Mutating a helical minibinder against MoaE

The target is the molybdenum cofactor biosynthesis protein MoaE from Methanomicrobia.

Target sequence: MITKEDFSIDELVRKMKKPEMGAIVTFLGVVRGEGEIKGMNVEVYEKMAVDELEKLEREAREKFEVEAVEIVHREGSLKVGDNIVVILVGAKHRKEAFRACEYLIDELKERVPIWKKEV

Starting binder: SRAEEIEAALRELEERREELIAQSKRVVAEPERVYARMAAAAGVDPGEVARLEREERELWKLFRILKRGFHEVDAEMRRLRRELRALQ

Predicted structure:
Amino acid sequence: MITKEDFSIDELVRKMKKPEMGAIVTFLGVVRGEGEIKGMNVEVYEKMAVDELEKLEREAREKFEVEAVEIVHREGSLKVGDNIVVILVGAKHRKEAFRACEYLIDELKERVPIWKKEV
Amino acid sequence: SRAEEIEAALRELEERREELIAQSKRVVAEPERVYARMAAAAGVDPGEVARLEREERELWKLFRILKRGFHEVDAEMRRLRRELRALQ
């Protein structure tokens, strides 16, 4: 999902939980401050970014023993400390959840038309 | 001076970064059109579907190259900003 709005990790986790899940792995990307950096502009080609995120979610479920995947990526102007992206992976066991999450982080960086520019 | 050299390099890198984004946007606009053509050919012309699938794969390969270029430029800009701060 691509959105300008902030997200709630608590709400996303509550919606994902199912009786068969033994683990939910969460990756949270945030705007890091360094020197005089005040924020980040996140530029997105929205239609194709949504399509690619959906493909990544399907691929993770095919490649790994996971029950659910959720990706929320923000767009627009963000300040230092703001959330950028959250990836949640729910699985029966933690190892597959971690593996799928790492796969999604790496593939998102390389495949999704999202450009993060510090300002 | 070294600081002036870094500032000039940063300006060049900013321009290159924007060029890479512009190129990347042009490239990802093409898969959108390819998907429409694949839908029209589906169940009618399997040879055309196969050709369009190859075209899509090549466009996404090019996009990955451009994204790698973006990340390399961005990383170099961060390195130079750190060096510039150390001089000031």

All structures and changes in binding described here were predicted by a computational model, and none was measured.

The first design combined E14D and E18D in the binder's first helix. Glu14 had no consistent partner, while Glu18 formed a salt bridge with the target's Lys117 and lay near its similarly charged Glu43. Predicted affinity was essentially unchanged. Asp18 kept the bridge and Asp14 only grazed Lys117, so shorter acids seemed to serve equally well. The starting sequence remained the working design.

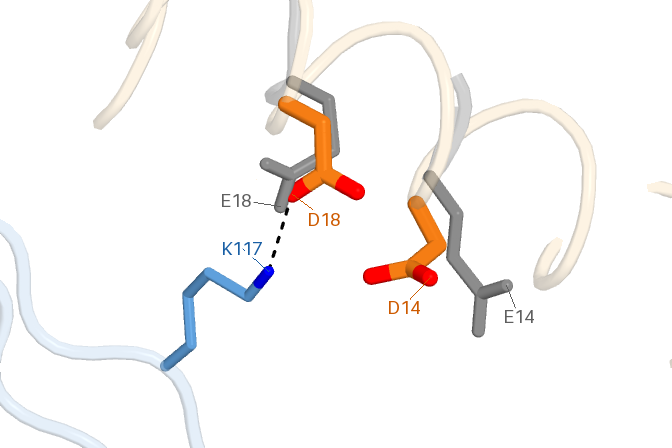
E14D and E18D beside target Lys117, with old side chains in gray, new ones in orange and target residues in blue. In every panel, a dashed line is a polar contact in that particular model; the description keeps to bonds found in a majority of the models.

Next came S24I in the first helix and K67F in the second. Ser24 rested against the target's Trp115, and Lys67 touched that ring while hydrogen bonding to the backbone of target Lys109, Val112 and Ile114. The pair underperformed badly in silico and was dropped. The model could no longer place the binder reliably. Phenylalanine cannot supply lysine's hydrogen bonds, and isoleucine may have crowded Trp115, but either could have been responsible.

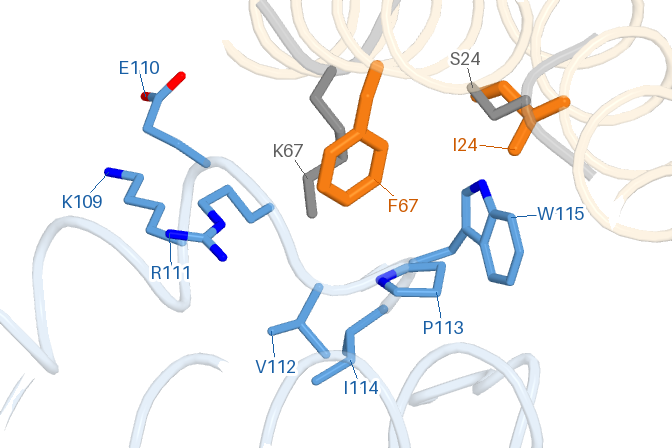
S24I and K67F with the target stretch from Lys109 to Trp115.

R78Q and R85Y replaced two arginines late in the second helix. Arg78 brushed the target's Glu118, while Arg85 paired with its Glu34 and lay against its Gly35. The modelled interaction held level, and neither mutation was kept. Tyr85 still covered Gly35, and Gln78 lightly touched target Arg32 and Glu118. The binder's Arg82 took up a salt bridge with Glu34, which may have offset the one lost.

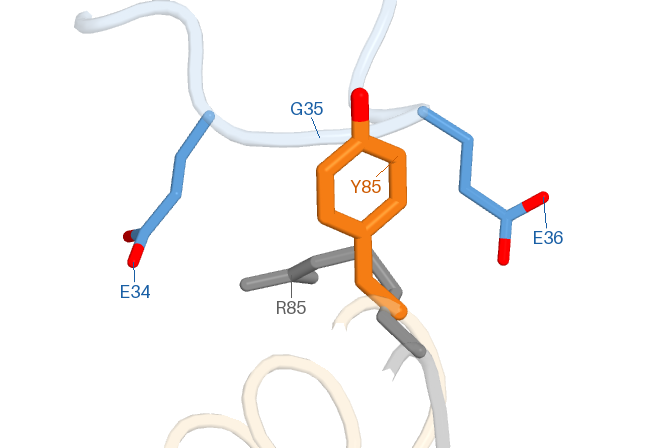
R85Y next to target Glu34, Gly35 and Glu36.

P31L changed a first-helix proline that made only glancing contact with the target's Met48. This mutation was expected to enhance affinity, and it entered the working design. Leu31 was scarcely closer to Met48. Binder Glu32 settled against target Tyr45 and away from Lys47, and binder Glu56 lost its salt bridge to target Lys55. These shifts do not readily explain the gain. Proline lacks a backbone amide hydrogen, so replacing it may have let the helix sit more favorably.

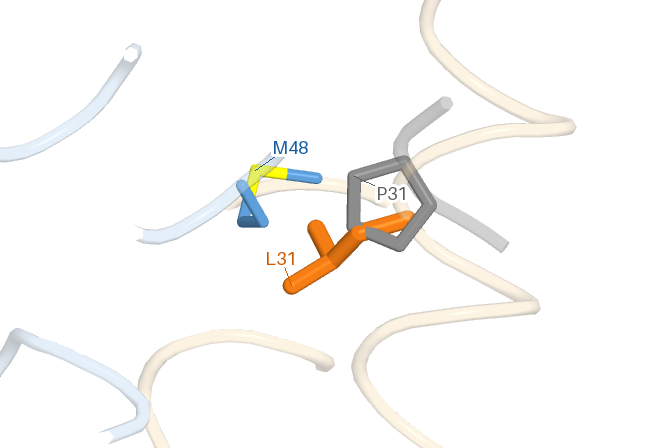
P31L near target Met48.

E18D was then tried alone, again shortening the acid that paired with the target's Lys117 near Glu43. Computed binding stayed about the same, so Glu18 was retained. Aspartate preserved the salt bridge once more, suggesting that the flexible lysine can reach an acid of either length.

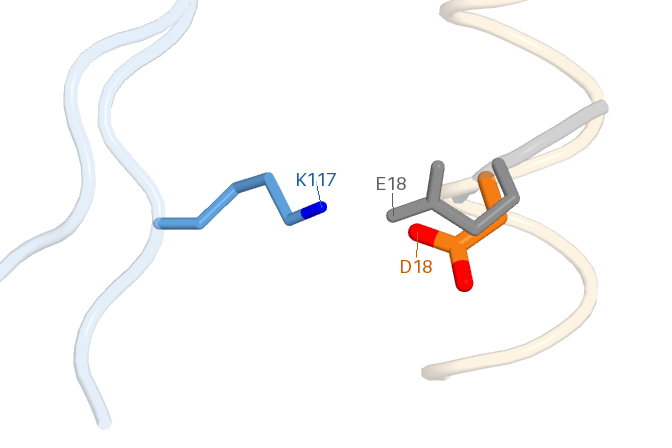
E18D with target Lys117.

Another design joined K25Y with F63L. Lys25, in the first helix, formed a salt bridge with the target's Glu43 and ran along Tyr45 and Trp115. Phe63, in the second, lay over target Arg111, Val112 and Pro113. The modelled interaction became much weaker, and both were rejected. Tyr25 hydrogen bonded to Glu43 and touched Trp115 but left Tyr45, while Leu63 made no lasting contact. Nearby, binder Arg64 lost its bridge to target Glu107, and Lys67 its bond to the Lys109 backbone. Losing a charge pair and a broad aromatic surface could both have contributed.

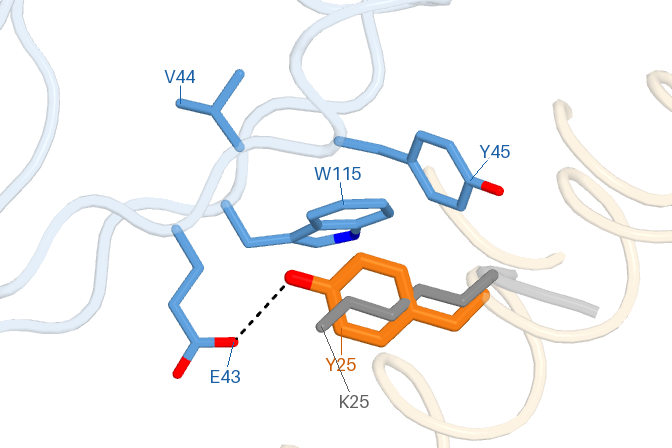
K25Y among target Glu43, Val44, Tyr45 and Trp115.

I21M and H71Y followed. Ile21 nestled against the target's Trp115 and Lys117, and His71, in the second helix, touched target Lys109 and hydrogen bonded to its backbone. The result was expected to be a weaker binder and was set aside. Met21 kept both neighbors and reached Glu43, but Tyr71 leaned on Lys109 without the hydrogen bond, and the bridge from binder Arg64 to Glu107 disappeared. The missing polar contacts are a plausible cause, though methionine's flexibility may also have cost something.

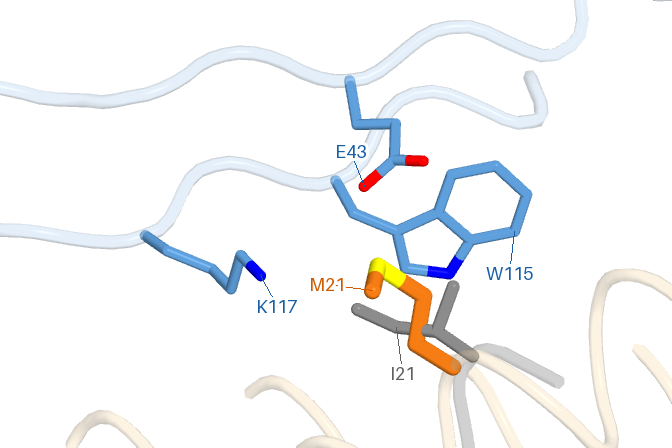
I21M with target Glu43, Trp115 and Lys117.

R17K and K25R exchanged basic residues in the first helix. Arg17 lay along the target's Lys117, and Lys25 spanned its Glu43, Tyr45 and Trp115. These mutations were expected to reduce affinity sharply and went no further. Lys17 merely skimmed target Lys116. Arg25 kept the Glu43 salt bridge but left both aromatic rings, and binder Tyr35 came away from target Met48. Charge alone was apparently insufficient, perhaps because the fit of the side chains' carbon segments mattered too.

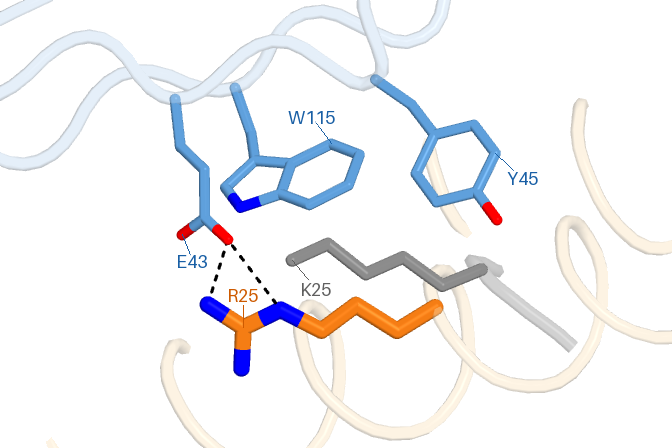
K25R facing target Glu43, Tyr45 and Trp115.

R78A trimmed an arginine that, in the working design, sat near the target's positively charged Arg32. It underperformed in silico, so Arg78 stayed. Ala78 had no regular contact with the target. Removing a likely repulsion might have been expected to help, and the contacts leave the loss unexplained. Glutamine had been tolerated here alongside R85Y, so a positive charge may not be essential.

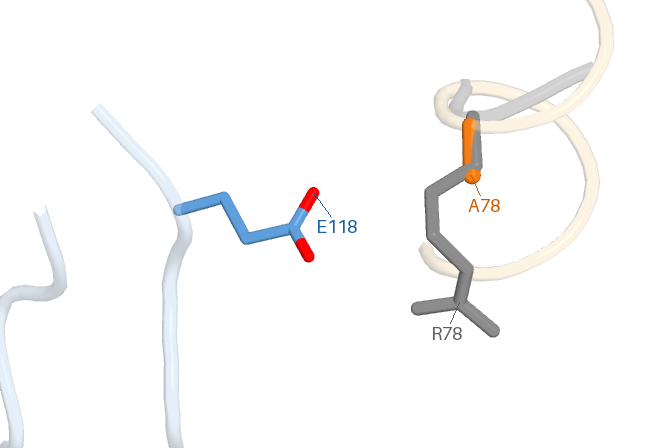
R78A and target Glu118.

A29D and R82A acted on opposite helices. Ala29 only just reached the target's Tyr45, while Arg82 rested on its Glu34 and formed a salt bridge with it. Predicted affinity hardly moved, and the working design was left as it was. Asp29 lay against Tyr45 and hydrogen bonded to it, Ala82 lost touch with the target, and binder Arg78 paired with target Glu118. The gains and losses may have cancelled, or these outlying contacts may count for little.

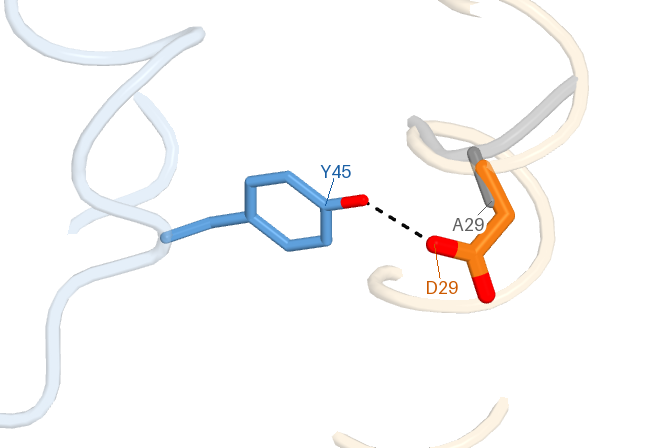
A29D beside target Tyr45.

K67W and H71W placed tryptophans one turn apart on the second helix. Lys67 had hydrogen bonded to the target backbone at Lys109, Val112 and Ile114, and His71 at Lys109. This design was expected to be a far weaker binder and was discarded. No trustworthy bound arrangement emerged, so its contacts could not be read. Bulky rings probably suit this exposed backbone poorly, since they cannot match the reach and hydrogen bonding of a lysine amine.

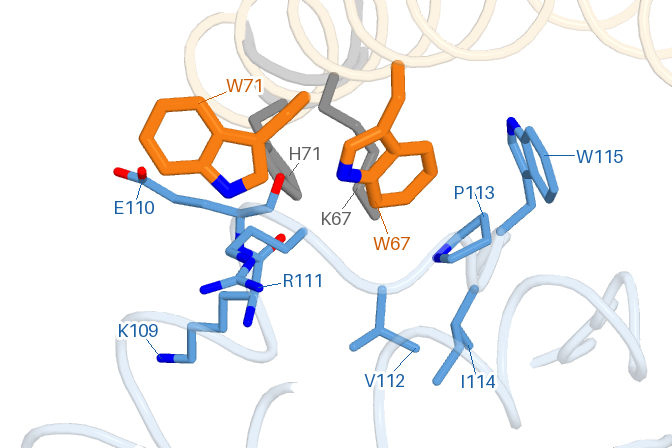
K67W and H71W along target residues Lys109 to Trp115.

I21L was paired with L31F. Ile21 contacted the target's Trp115 and Lys117, and Leu31 lightly met its Met48. In silico the combination fell far short of the working design, which was retained. Phe31 made fuller contact with Met48, but binder Tyr35 lost its own. Leu21 held only Trp115, and binder Lys25 no longer lay against Glu43 or Trp115. Either new shape may have disturbed the seating of the first helix.

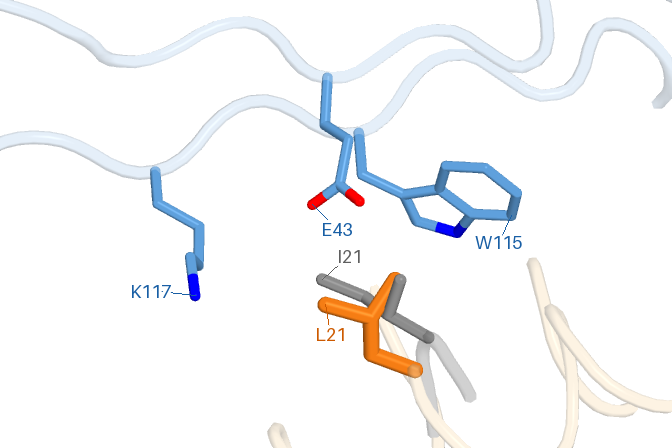
I21L with target Glu43, Trp115 and Lys117.

S24Y and F63I altered the small serine against the target's Trp115 and the phenylalanine covering its Arg111, Val112 and Pro113. Modelled binding weakened greatly, and neither was adopted. The binder's position on the target became uncertain. Tyrosine may be too large for the serine's space, and isoleucine lacks phenylalanine's flat face. Both ideas fit the earlier results at these positions, though neither was tested alone.

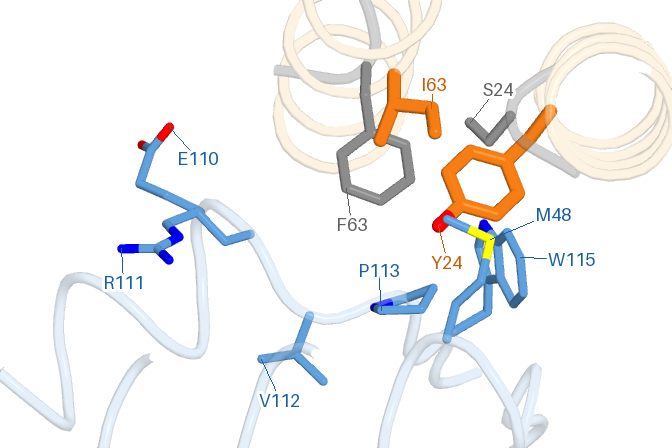
S24Y and F63I near target Met48, Glu110 to Pro113, and Trp115.

I21L returned, this time with V28T. Ile21 lay against the target's Trp115 and Lys117, and Val28, further along the first helix, against its Tyr45 and Met48. A large reduction in affinity was predicted, so the pair was abandoned. Both new residues kept those partners and Thr28 added Pro113, but binder Lys25 slipped off Glu43 and Tyr45. A hydroxyl may be unwelcome in this nonpolar patch. Both leucine 21 designs also disturbed Lys25, which casts suspicion on I21L without isolating it.

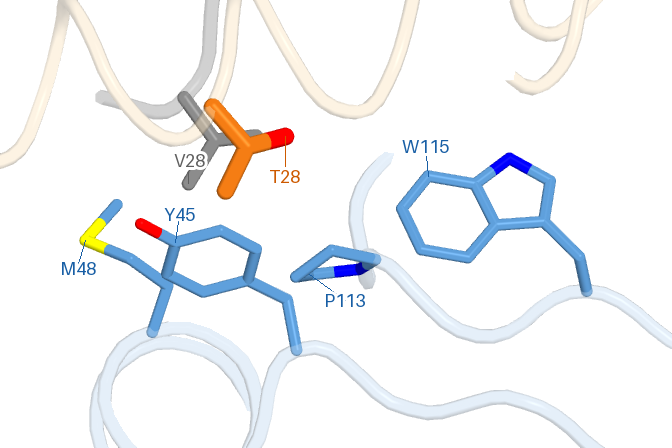
V28T among target Tyr45, Met48, Pro113 and Trp115.

V28L and E30R came next. Val28 touched the target's Tyr45 and Met48, whereas Glu30 had no persistent partner. This design outperformed the working design in silico and replaced it. Leu28 added Pro113 to valine's contacts, binder Leu31 closed onto Met48, and binder Arg78 bridged to target Glu118. Arg30 stayed clear of the target. Threonine had also reached Pro113, so leucine's larger nonpolar surface is a likelier explanation than that contact alone. Arg30 could also have helped indirectly, as the target is rich in acidic residues.

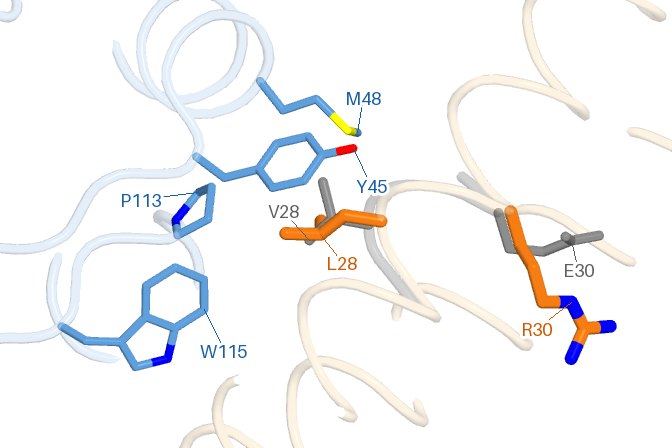
V28L and E30R with target Tyr45, Met48, Pro113 and Trp115.

Q88E added a negative charge at the binder's C-terminal residue, where glutamine had faintly contacted the target's Glu36. The modelled interaction was about as strong as before, and Gln88 was kept. Glu88 sat near the acidic Glu36, but a loose, exposed chain end can probably accommodate such a repulsion.

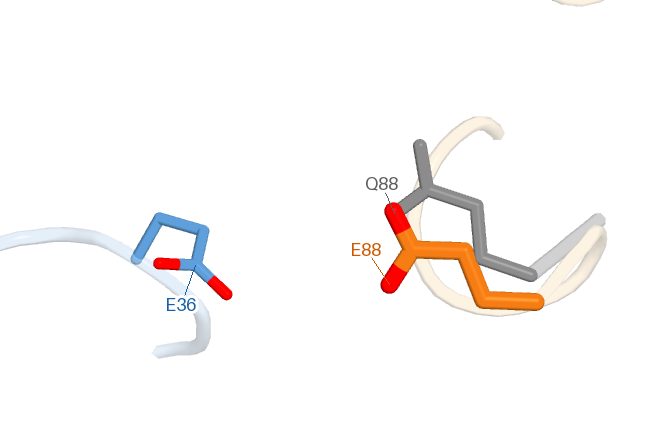
Q88E near target Glu36.

The best design overall carried V28L, E30R and P31L, and was expected to be a much stronger binder than the starting sequence, with a confidently modelled interface.

Final binder: SRAEEIEAALRELEERREELIAQSKRVLARLERVYARMAAAAGVDPGEVARLEREERELWKLFRILKRGFHEVDAEMRRLRRELRALQ

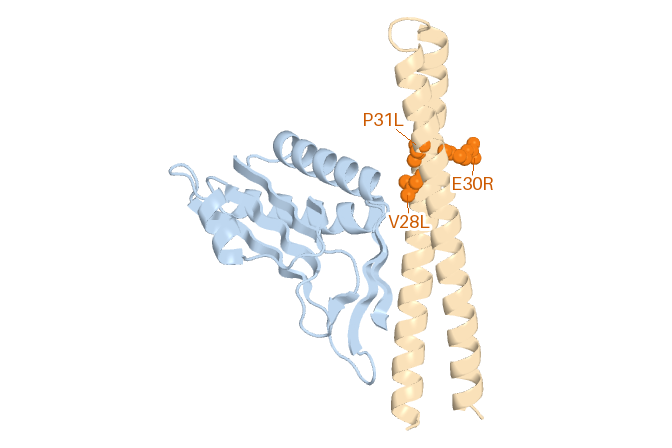
The final complex, with the target in pale blue, the binder in pale orange and the side chains that differ from the start as orange spheres.

The predictions favor a binder that covers the target's Tyr45, Met48, Pro113 and Trp115 with closely fitted side chains. In the first helix, that means leucines at 28 and 31, isoleucine at 21, a small residue at 24, and a lysine at 25 that pairs with target Glu43 while lying along the aromatic rings. In the second, they favor phenylalanine at 63 over target Arg111 and Pro113, with Lys67 and His71 hydrogen bonding to the target backbone between Lys109 and Ile114. Most of these preferences rest on paired mutations, so individual contributions remain uncertain.

Toward the edges, the model accepted either acid at binder position 18 opposite target Lys117, and tolerated changes at 14, 29, 82, 85 and 88. Its results argue against proline at 31, alanine at 78, bulky residues at 24, large aromatics at 67 and 71, and aliphatic replacements for Phe63. Even conservative swaps at 21 and 25 deserve caution, since every design containing one was predicted to bind more weakly.